# Substitutions in a minibinder against sigma-70

Our target was the RNA polymerase subunit sigma-70 from Bacteroidota, possibly just one domain of it. Sigma factors help bacterial RNA polymerase recognize promoters.

The target sequence: MEGCIRKESKAQETLYKAYFGYALSVALLYSNSRDEAVETVDDSFMKVFSEIARFNPAQSFKGWLRKIVINTAIDRIRRNSRNRLLQEELPDWIPNDTPGVESSLSAGEIAAMLGNLPHIHKTVFCLFDIEGYSHEEISKKLKIPESTSRVYLTRARKRMRELYEYNFNHKPGRS

The starting binder, 73 residues long: MIRRFAEALLEDPELREQARKYLSPENFEEGRESARSYRESPTDETENFLIYVMILLAIPAPDFWDRFLERVR

Here is the predicted structure of the unmutated complex.
């Protein structure tokens, strides 16, 4: 039977492969695990394929995709509001035998610091400090009061600063 | 936001001064290269590095970062 409305199966696969890495990098900021981030990306692309005919040509496609990924991740956060404080990360902030000093932290160390935040605090940090949303916009996205958004940001920044200073001051001296 | 940060890293003297203050010389140079590449043809690597730089600047200077976000929001 005829049902080949697959906008050319190769075209959809090509689009997915072209933007998968980008979408994953966005989803990782709002997910507790890589597996969860991949699921968010896949859900996001299902929405992309069903809604692309309504895509506003005045917007960038990448910007449109980014919003779909973030909103998909937020929907999953709201559905999974159960306690998920730790997955498998065990940050070890105990001083080492050889205190070290480096000029800056690596990208991997920053990602690990974000992973040590409660999920909702990390989400507000990323929405505010990376995406640039206002507290009013965050309030609407997460269905929390603006005052709660402000508190979560303050806690996230304080925790990130503590982790930054501890890692920087107590990291072993390696080059 | 990332696009506006990339443009500011290339064109905004105040952001550049803060970036020189808090980034290593290597990260500063790579940040500006990533910003130039991002304007022409964004890649995952350039966007991820720009996000990494944004986080590096938001942590030590939150008062400046708040003003920057207000300016570009």
């Amino acid at each position: 039977m005829e049902g080949c409305i697959r906008k050319e199966s190769k075209a959809q696969e090509t689009l997915y492969k072209a933007y998968f890495g980008y979408a994953l990098s966005v989803a990782l900021l709002y997910s507790n695990s890589r597996d969860e981030a991949v699921e968010t990306v896949d859900d996001s692309f299902m929405k992309v394929f069903s809604e692309i005919a309504r895509f506003n040509p005045a917007q960038s496609f990448k910007g449109w995709l980014r919003k779909i990924v973030i909103n998909t991740a937020i929907d999953r956060i709201r559905r999974n509001s159960r306690n998920r404080l730790l997955q498998e990360e065990l940050p070890d902030w105990i001083p080492n035998d050889t205190p070290g000093v480096e000029s800056s932290l690596s990208a991997g160390e920053i990602a690990a610091m974000l992973g040590n935040l409660p999920h909702i605090h990390k989400t507000v940090f990323c929405l505010f400090d990376i995406e640039g949303y206002s507290h009013e916009e965050i309030s609407k996205k997460l269905k929390i009061p603006e005052s709660t958004s402000r508190v979560y940001l303050t806690r996230a920044r304080k925790r990130m600063r503590e982790l930054y200073e501890y890692n920087f001051n107590h990291k072993p001296g390696r080059s | 936001m990332i696009r506006r940060f990339a443009e500011a890293l290339l064109e905004d003297p105040e952001l550049r001064e803060q970036a020189r203050k808090y980034l290593s010389p290597e990260n500063f140079e790579e940040g500006r290269e990533s910003a130039r590449s991002y304007r022409e043809s964004p890649t995952d690597e350039t966007e991820n590095f720009l996000i990494y730089v944004m986080i590096l600047l938001a942590i030590p200077a939150p008062d400046f970062w708040d003003r920057f976000l207000e300016r570009v929001r």

The site on the target included a hydrophobic stretch formed by I110, F125, I130, M160 and Y164. Around it lay charged residues such as R66, D129 and R157, and loops at S103–S106 and G132–S134. The binder met this surface mainly with its fourth and fifth helices.

Every structure and binding outcome here was computed from modeled complexes, and none was measured. A script chose each trial's substitutions and applied them to the best design so far, which we will call the parent.

## Trial 1: D66L

We begin with D66L, which was predicted to reduce affinity. In the binder's fifth helix, D66 had formed a salt bridge with target R157, despite lying near the like charge of target D129. Leucine removed both attraction and repulsion, and the variant had no reliable placement. Perhaps the salt bridge mattered more.

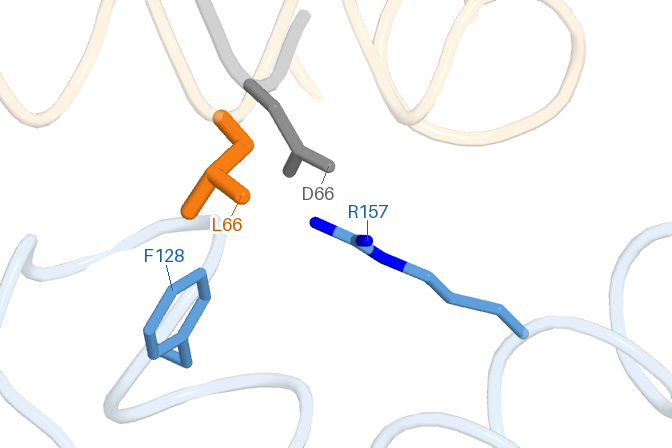
D66L near target F128 and R157, with the old side chain gray, the new one orange and target residues blue. The close-ups each come from a single predicted structure, whose polar contacts are dashed; a bond that most other predictions lack is treated as absent in the text.

## Trial 2: D44F and R73N

Once D44F and R73N were adopted, the modeled binder held the target more loosely. D44, in the fourth helix, had rested against target Y22, and the terminal R73 against target S134. One became bulky and the other shorter, and both lost their charge. With the resulting complex uncertain, we could not tell which did the harm.

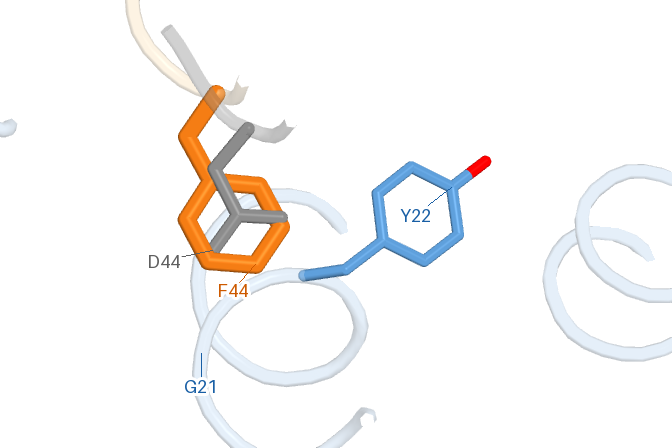
D44F beside target G21 and Y22.

## Trial 3: I2W

Next came I2W, with a predicted loss in affinity. In the binder's first helix, I2 had only grazed target R66. A large indole might have crowded that edge or disturbed the binder's own packing, but no dependable pose emerged, and so faint a contact did not explain the loss.

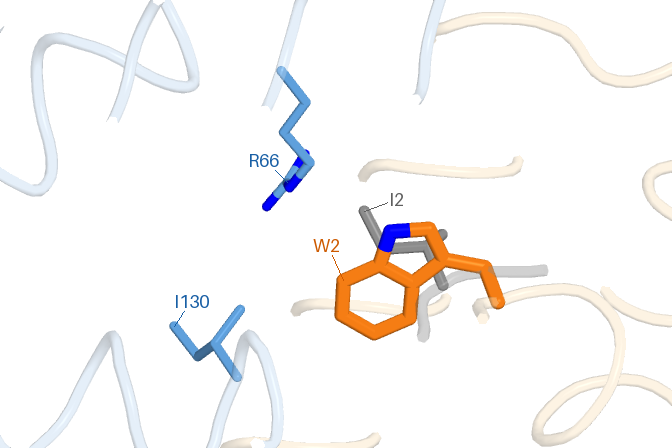
I2W with target R66 and I130.

## Trial 4: Y52A and I55T

For Y52A with I55T, the prediction was a regression from the parent. Both sat in the fourth helix. Y52 had hydrogen-bonded to the backbone of target L105 and packed against S106, A107 and I110, while I55 had met target I110, F125 and I130. The variant could not be placed reliably. Alanine offered little surface and threonine brought a hydroxyl to a greasy patch, so either could have contributed.

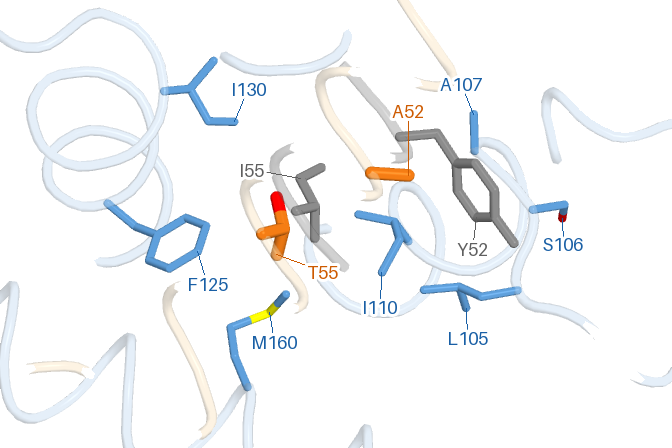
Y52A and I55T among target L105, A107, I110, F125 and I130.

## Trial 5: P42L, D44E and R73M

Set against the parent, the P42L, D44E and R73M variant was a weaker predicted binder. The binder's loop residue P42 had brushed target K62, D44 had leaned on target Y22, and R73 on target S134. These substitutions loosened a loop, lengthened an acid and removed a positive charge. No trustworthy arrangement remained to separate their effects.

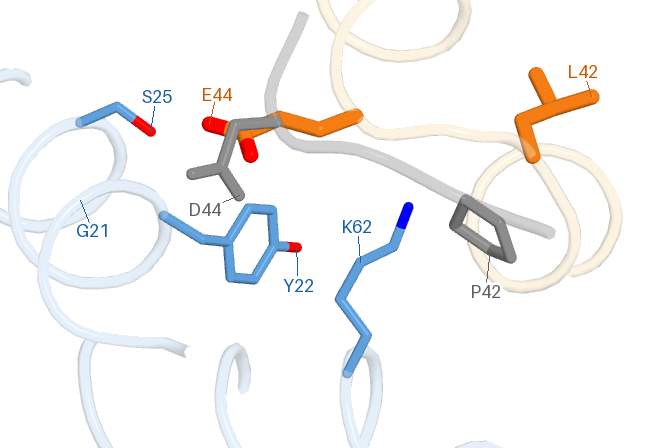
D44E and P42L near target Y22, S25 and K62.

## Trial 6: N48A, M54R and L56K

Incorporating N48A, M54R and L56K lowered the computed affinity. Along the fourth helix, M54 had packed against target I130, while N48 lay lightly against target S25 and L56 against target I110 and Y164. Placing charges beside hydrophobic residues was plausibly costly, although the pose was uncertain and N48A may have played a part.

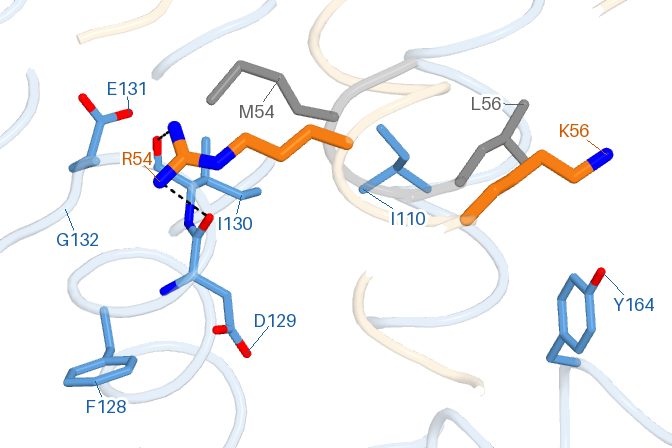
M54R and L56K with target I110, D129, I130 and Y164.

## Trial 7: D44G, E47Q and W65F

With D44G, E47Q and W65F in place, the binder was expected to hold more loosely. Binder D44 and E47 had both touched target Y22, and E47 had paired with target R66. In the fifth helix, W65 had hydrogen-bonded to the backbone of target D129. Glycine removed a side chain, glutamine a charge and phenylalanine a hydrogen-bond donor. Any of these might explain why the model did not settle.

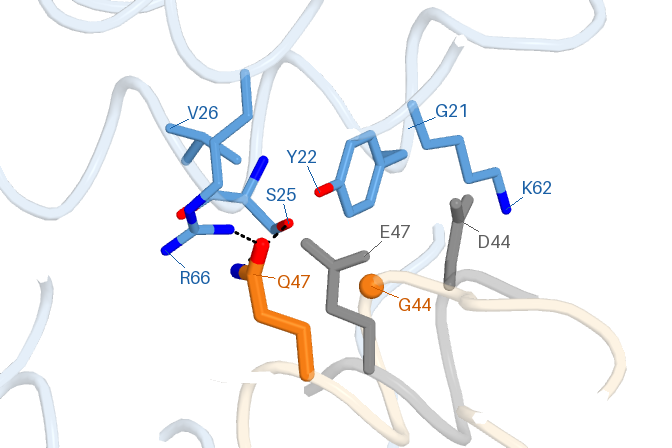
E47Q and D44G near target Y22, K62 and R66.

## Trial 8: D66I

D66I, assessed against the target, gave a predicted drop in affinity. Like leucine, isoleucine could not replace the binder's salt bridge to target R157, and the placement was again unreliable. Both single substitutions suggested that this charged spot suited an acid better than a hydrocarbon.

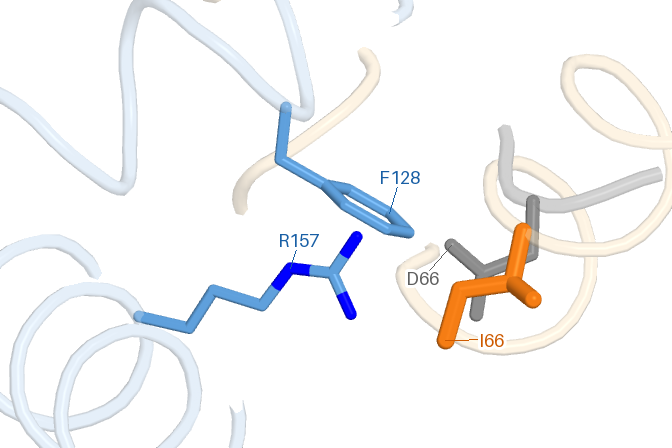
D66I beside target F128 and R157.

## Trial 9: I51M

Then came I51M, a computed step back from the parent. I51 had packed from the fourth helix onto target I130. Methionine kept the hydrophobic character but was longer and more flexible, and it yielded no convincing pose. The compact, branched shape of isoleucine may have mattered.

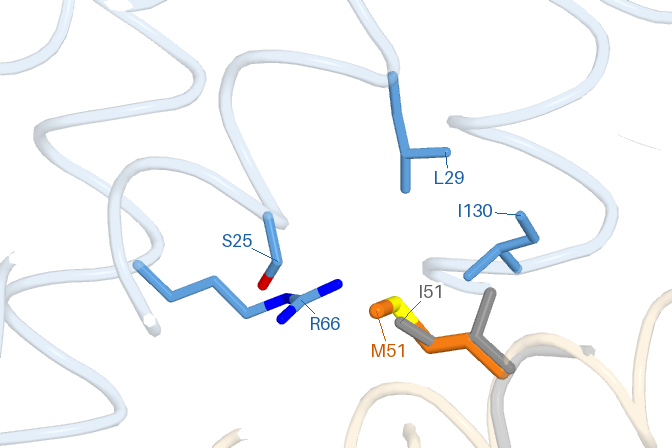
I51M laid onto the parent's pose, near target L29, R66 and I130.

## Trial 10: E47D and I55T

The E47D and I55T variant was modeled as a weaker binder than the parent. Aspartate kept the charge of binder E47 but shortened its reach toward target R66. Threonine again put a polar group where I55 had met target I110, F125 and I130. The complex was poorly defined, and because I55T never appeared alone, its role remained an inference.

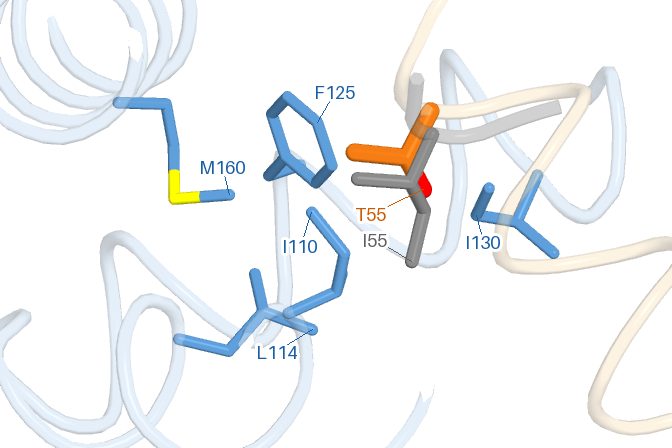
I55T among target I110, F125, I130 and M160.

## Trial 11: Y52F, M54L and I59L

Incorporating Y52F, M54L and I59L was predicted to reduce affinity. On the fourth helix, Y52 had hydrogen-bonded to the backbone of target L105, M54 had met target I130, and I59 had packed against target M160, R161 and Y164. The substitutions removed a hydroxyl and reshaped two hydrophobic side chains. Conservative as they looked, they left no secure pose, and the old contacts identified no culprit.

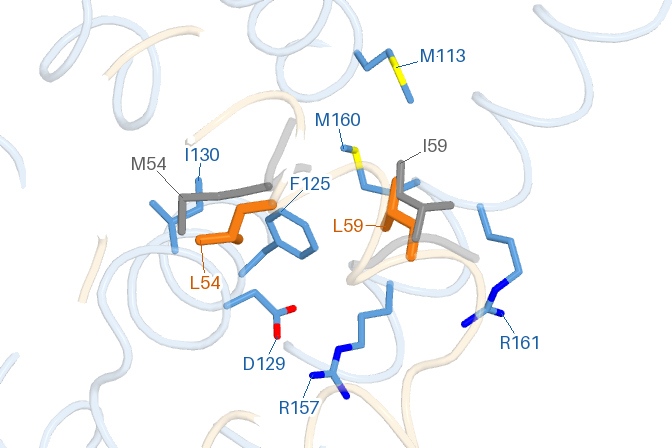
I59L and M54L with target F125, I130, M160 and R161.

## Trial 12: T43N and M54F

Once T43N and M54F were adopted, predicted binding loosened. The binder's loop residue T43 had only skimmed target K62, whereas M54 had lain against target I130. A rigid ring might have fitted there less easily than methionine, but the placement was doubtful and T43N could not be excluded.

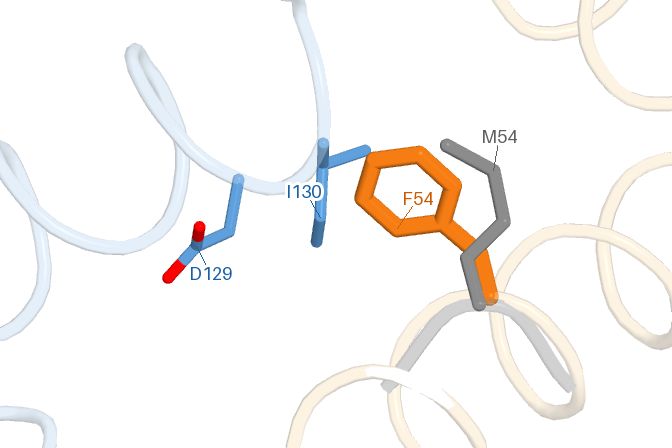
M54F laid onto the parent's pose, beside target D129 and I130.

## Trial 13: L69Y and R73N

For L69Y with R73N, the calculation gave a loss in affinity. Near the binder's C terminus, L69 had packed against target F128 and R73 against target S134. Tyrosine added bulk and asparagine gave up reach and charge. R73N had now appeared in two losing variants, but never alone, and neither had a dependable pose.

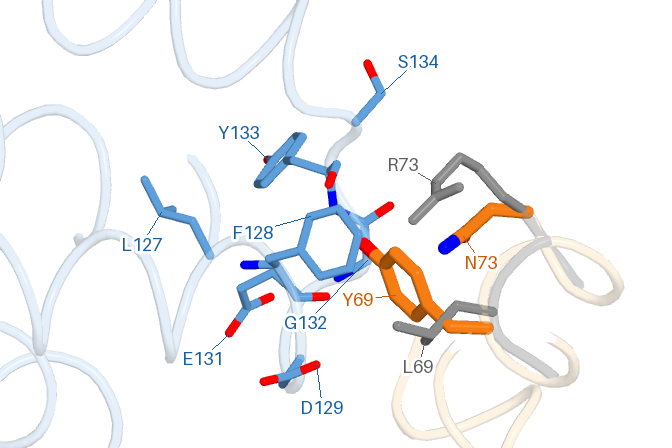
L69Y and R73N laid onto the parent's pose, near target F128, G132, Y133 and S134.

## Trial 14: Y52V

Next was Y52V, a predicted improvement on the parent. Valine gave up tyrosine's hydrogen bond to the backbone of target L105 but still packed against target A107 and I110. Meanwhile, binder L56 gained packing against target Y164. A compact hydrophobe may have let the fourth helix seat better. Alanine and phenylalanine had lost here, though only alongside other substitutions. Y52V was carried forward.

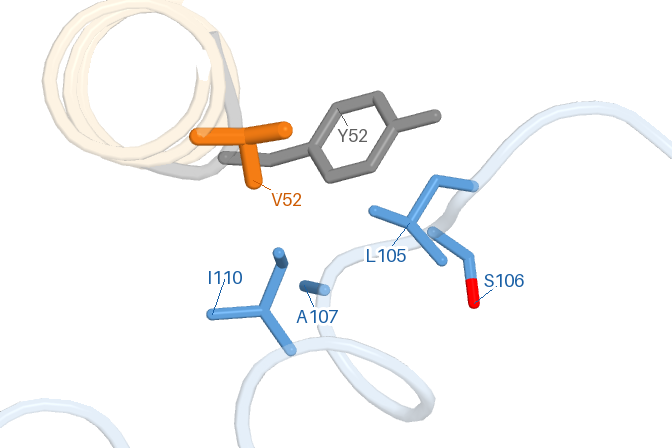
Y52V beside target L105, S106, A107 and I110.

## Trial 15: I51L and A58G

Set against this new parent, the I51L and A58G variant was a far weaker predicted binder. Binder I51 had packed against target I130, and A58 against target D129. Leucine moved the branch point, while glycine removed a methyl group and may have destabilized the fourth helix. No credible pose remained. The result fitted a preference for isoleucine at 51, but A58G could also have been responsible.

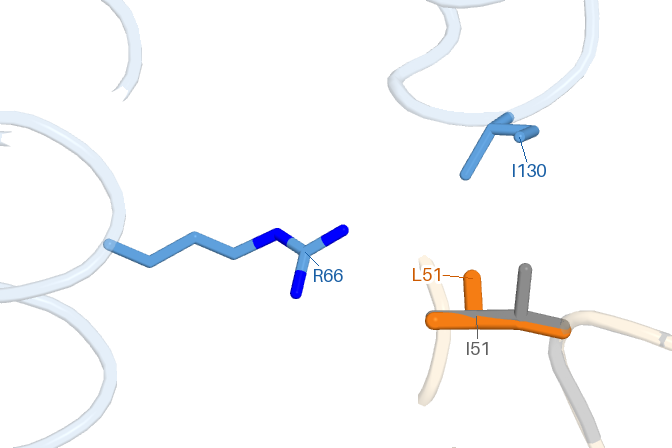
I51L laid onto the parent's pose, near target R66 and I130.

## Trial 16: Y22E, S24P and D44N

Incorporating Y22E, S24P and D44N into the binder greatly boosted predicted affinity. The binder's own Y22, in its second helix, had made no steady contact, and glutamate there just reached target Y164. In the following loop, S24 had grazed target S175, whereas proline packed against target F168. N44 still rested on target Y22, and it hydrogen-bonded to target K62 where the parent's aspartate had formed a salt bridge.

Notice also what happened nearby. Binder E26 gained a hydrogen bond to target S103, and binder N27 one to the backbone of target L105. Proline may have steadied the approach to the third helix, but no substitution was tested alone. All three were carried forward.

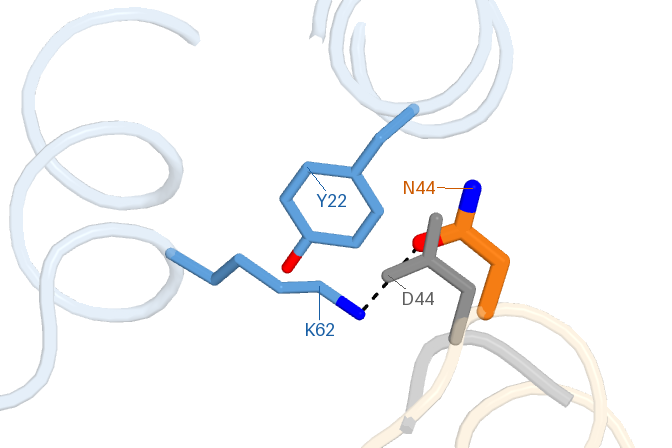
D44N with target Y22 and K62.

## Trial 17: I55V and P60L

Once I55V and P60L were adopted, the modeled binder held the target more tightly. V55 kept the packing against target I110, F125 and I130. It resembled the earlier threonine in shape but stayed nonpolar. At the end of the fourth helix, P60 had lacked a steady contact, while leucine packed against target Y164.

Binder N48 also gained contact with target A107, and binder I59 with target F125, although P24 lost its packing on target F168. Broader hydrophobic contact probably helped, with the credit undivided. Both substitutions were carried forward.

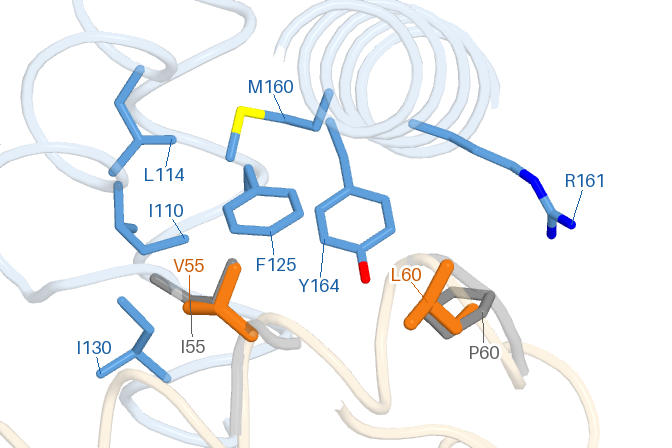
I55V and P60L among target I110, F125, I130 and Y164.

## Trial 18: P24A and R73W

P24A with R73W gave a predicted loss in affinity. In this parent, R73 had hydrogen-bonded to the backbones of target G132 and Y133 and packed against S134, while P24 only brushed target Y164. Neither replacement kept a steady contact. Losing arginine's hydrogen bonds seemed a likely cost, though alanine may also have relaxed the binder's loop. The parent was retained.

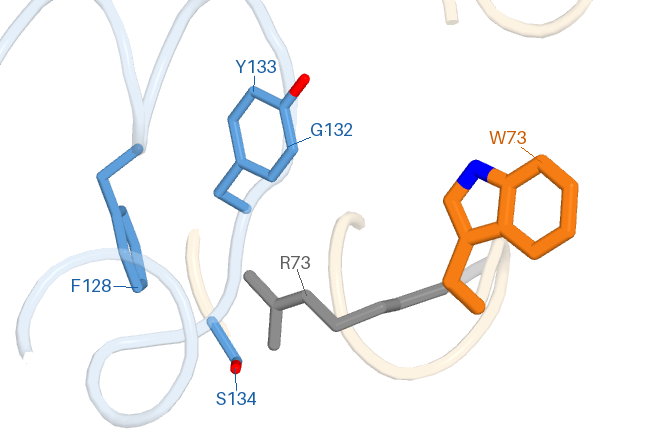
R73W near target F128, G132, Y133 and S134.

## The resulting design

The best design came from trial 17 and carried Y22E, S24P, D44N, Y52V, I55V and P60L. It was predicted to bind far better than the start, with a confidently modeled interface.

Its sequence: MIRRFAEALLEDPELREQARKELPPENFEEGRESARSYRESPTNETENFLIVVMVLLAILAPDFWDRFLERVR

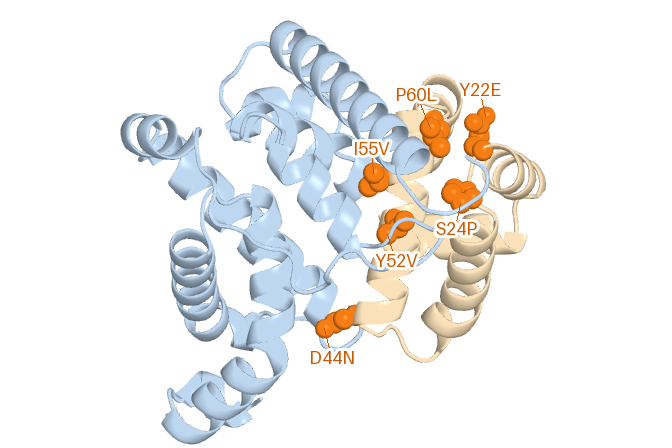
The whole final complex, with the target pale blue, the binder pale orange and side chains that differ from the start as orange spheres.

## What this target wants

The predictions favored a hydrophobic fourth helix with carefully sized side chains. Binder I51 and M54 covered target I130, compact valines at 52 and 55 met target I110, and A58 sat against target D129. Binder L56, I59 and L60 gathered around target Y164, with I59 also reaching F125 and M160. From the fifth helix, L69 covered target F128.

Around that core, the models favored matched polar partners. These included binder E47 for target K62 and R66, binder N44 for K62, and an acid at binder position 66 for R157. Binder W65 hydrogen-bonded to target D129, E26 and N27 to the target's S103–L105 loop, and R73 to the backbone of target G132 and Y133.

The clearest predicted penalties came from single substitutions: hydrocarbons at binder position 66, methionine at 51 and tryptophan at 2. More tentatively, since the evidence came from combinations, the predictions favored keeping charges and hydroxyls out of the hydrophobic core, avoiding glycine in the fourth helix, and preserving the long polar reach of E47 and R73.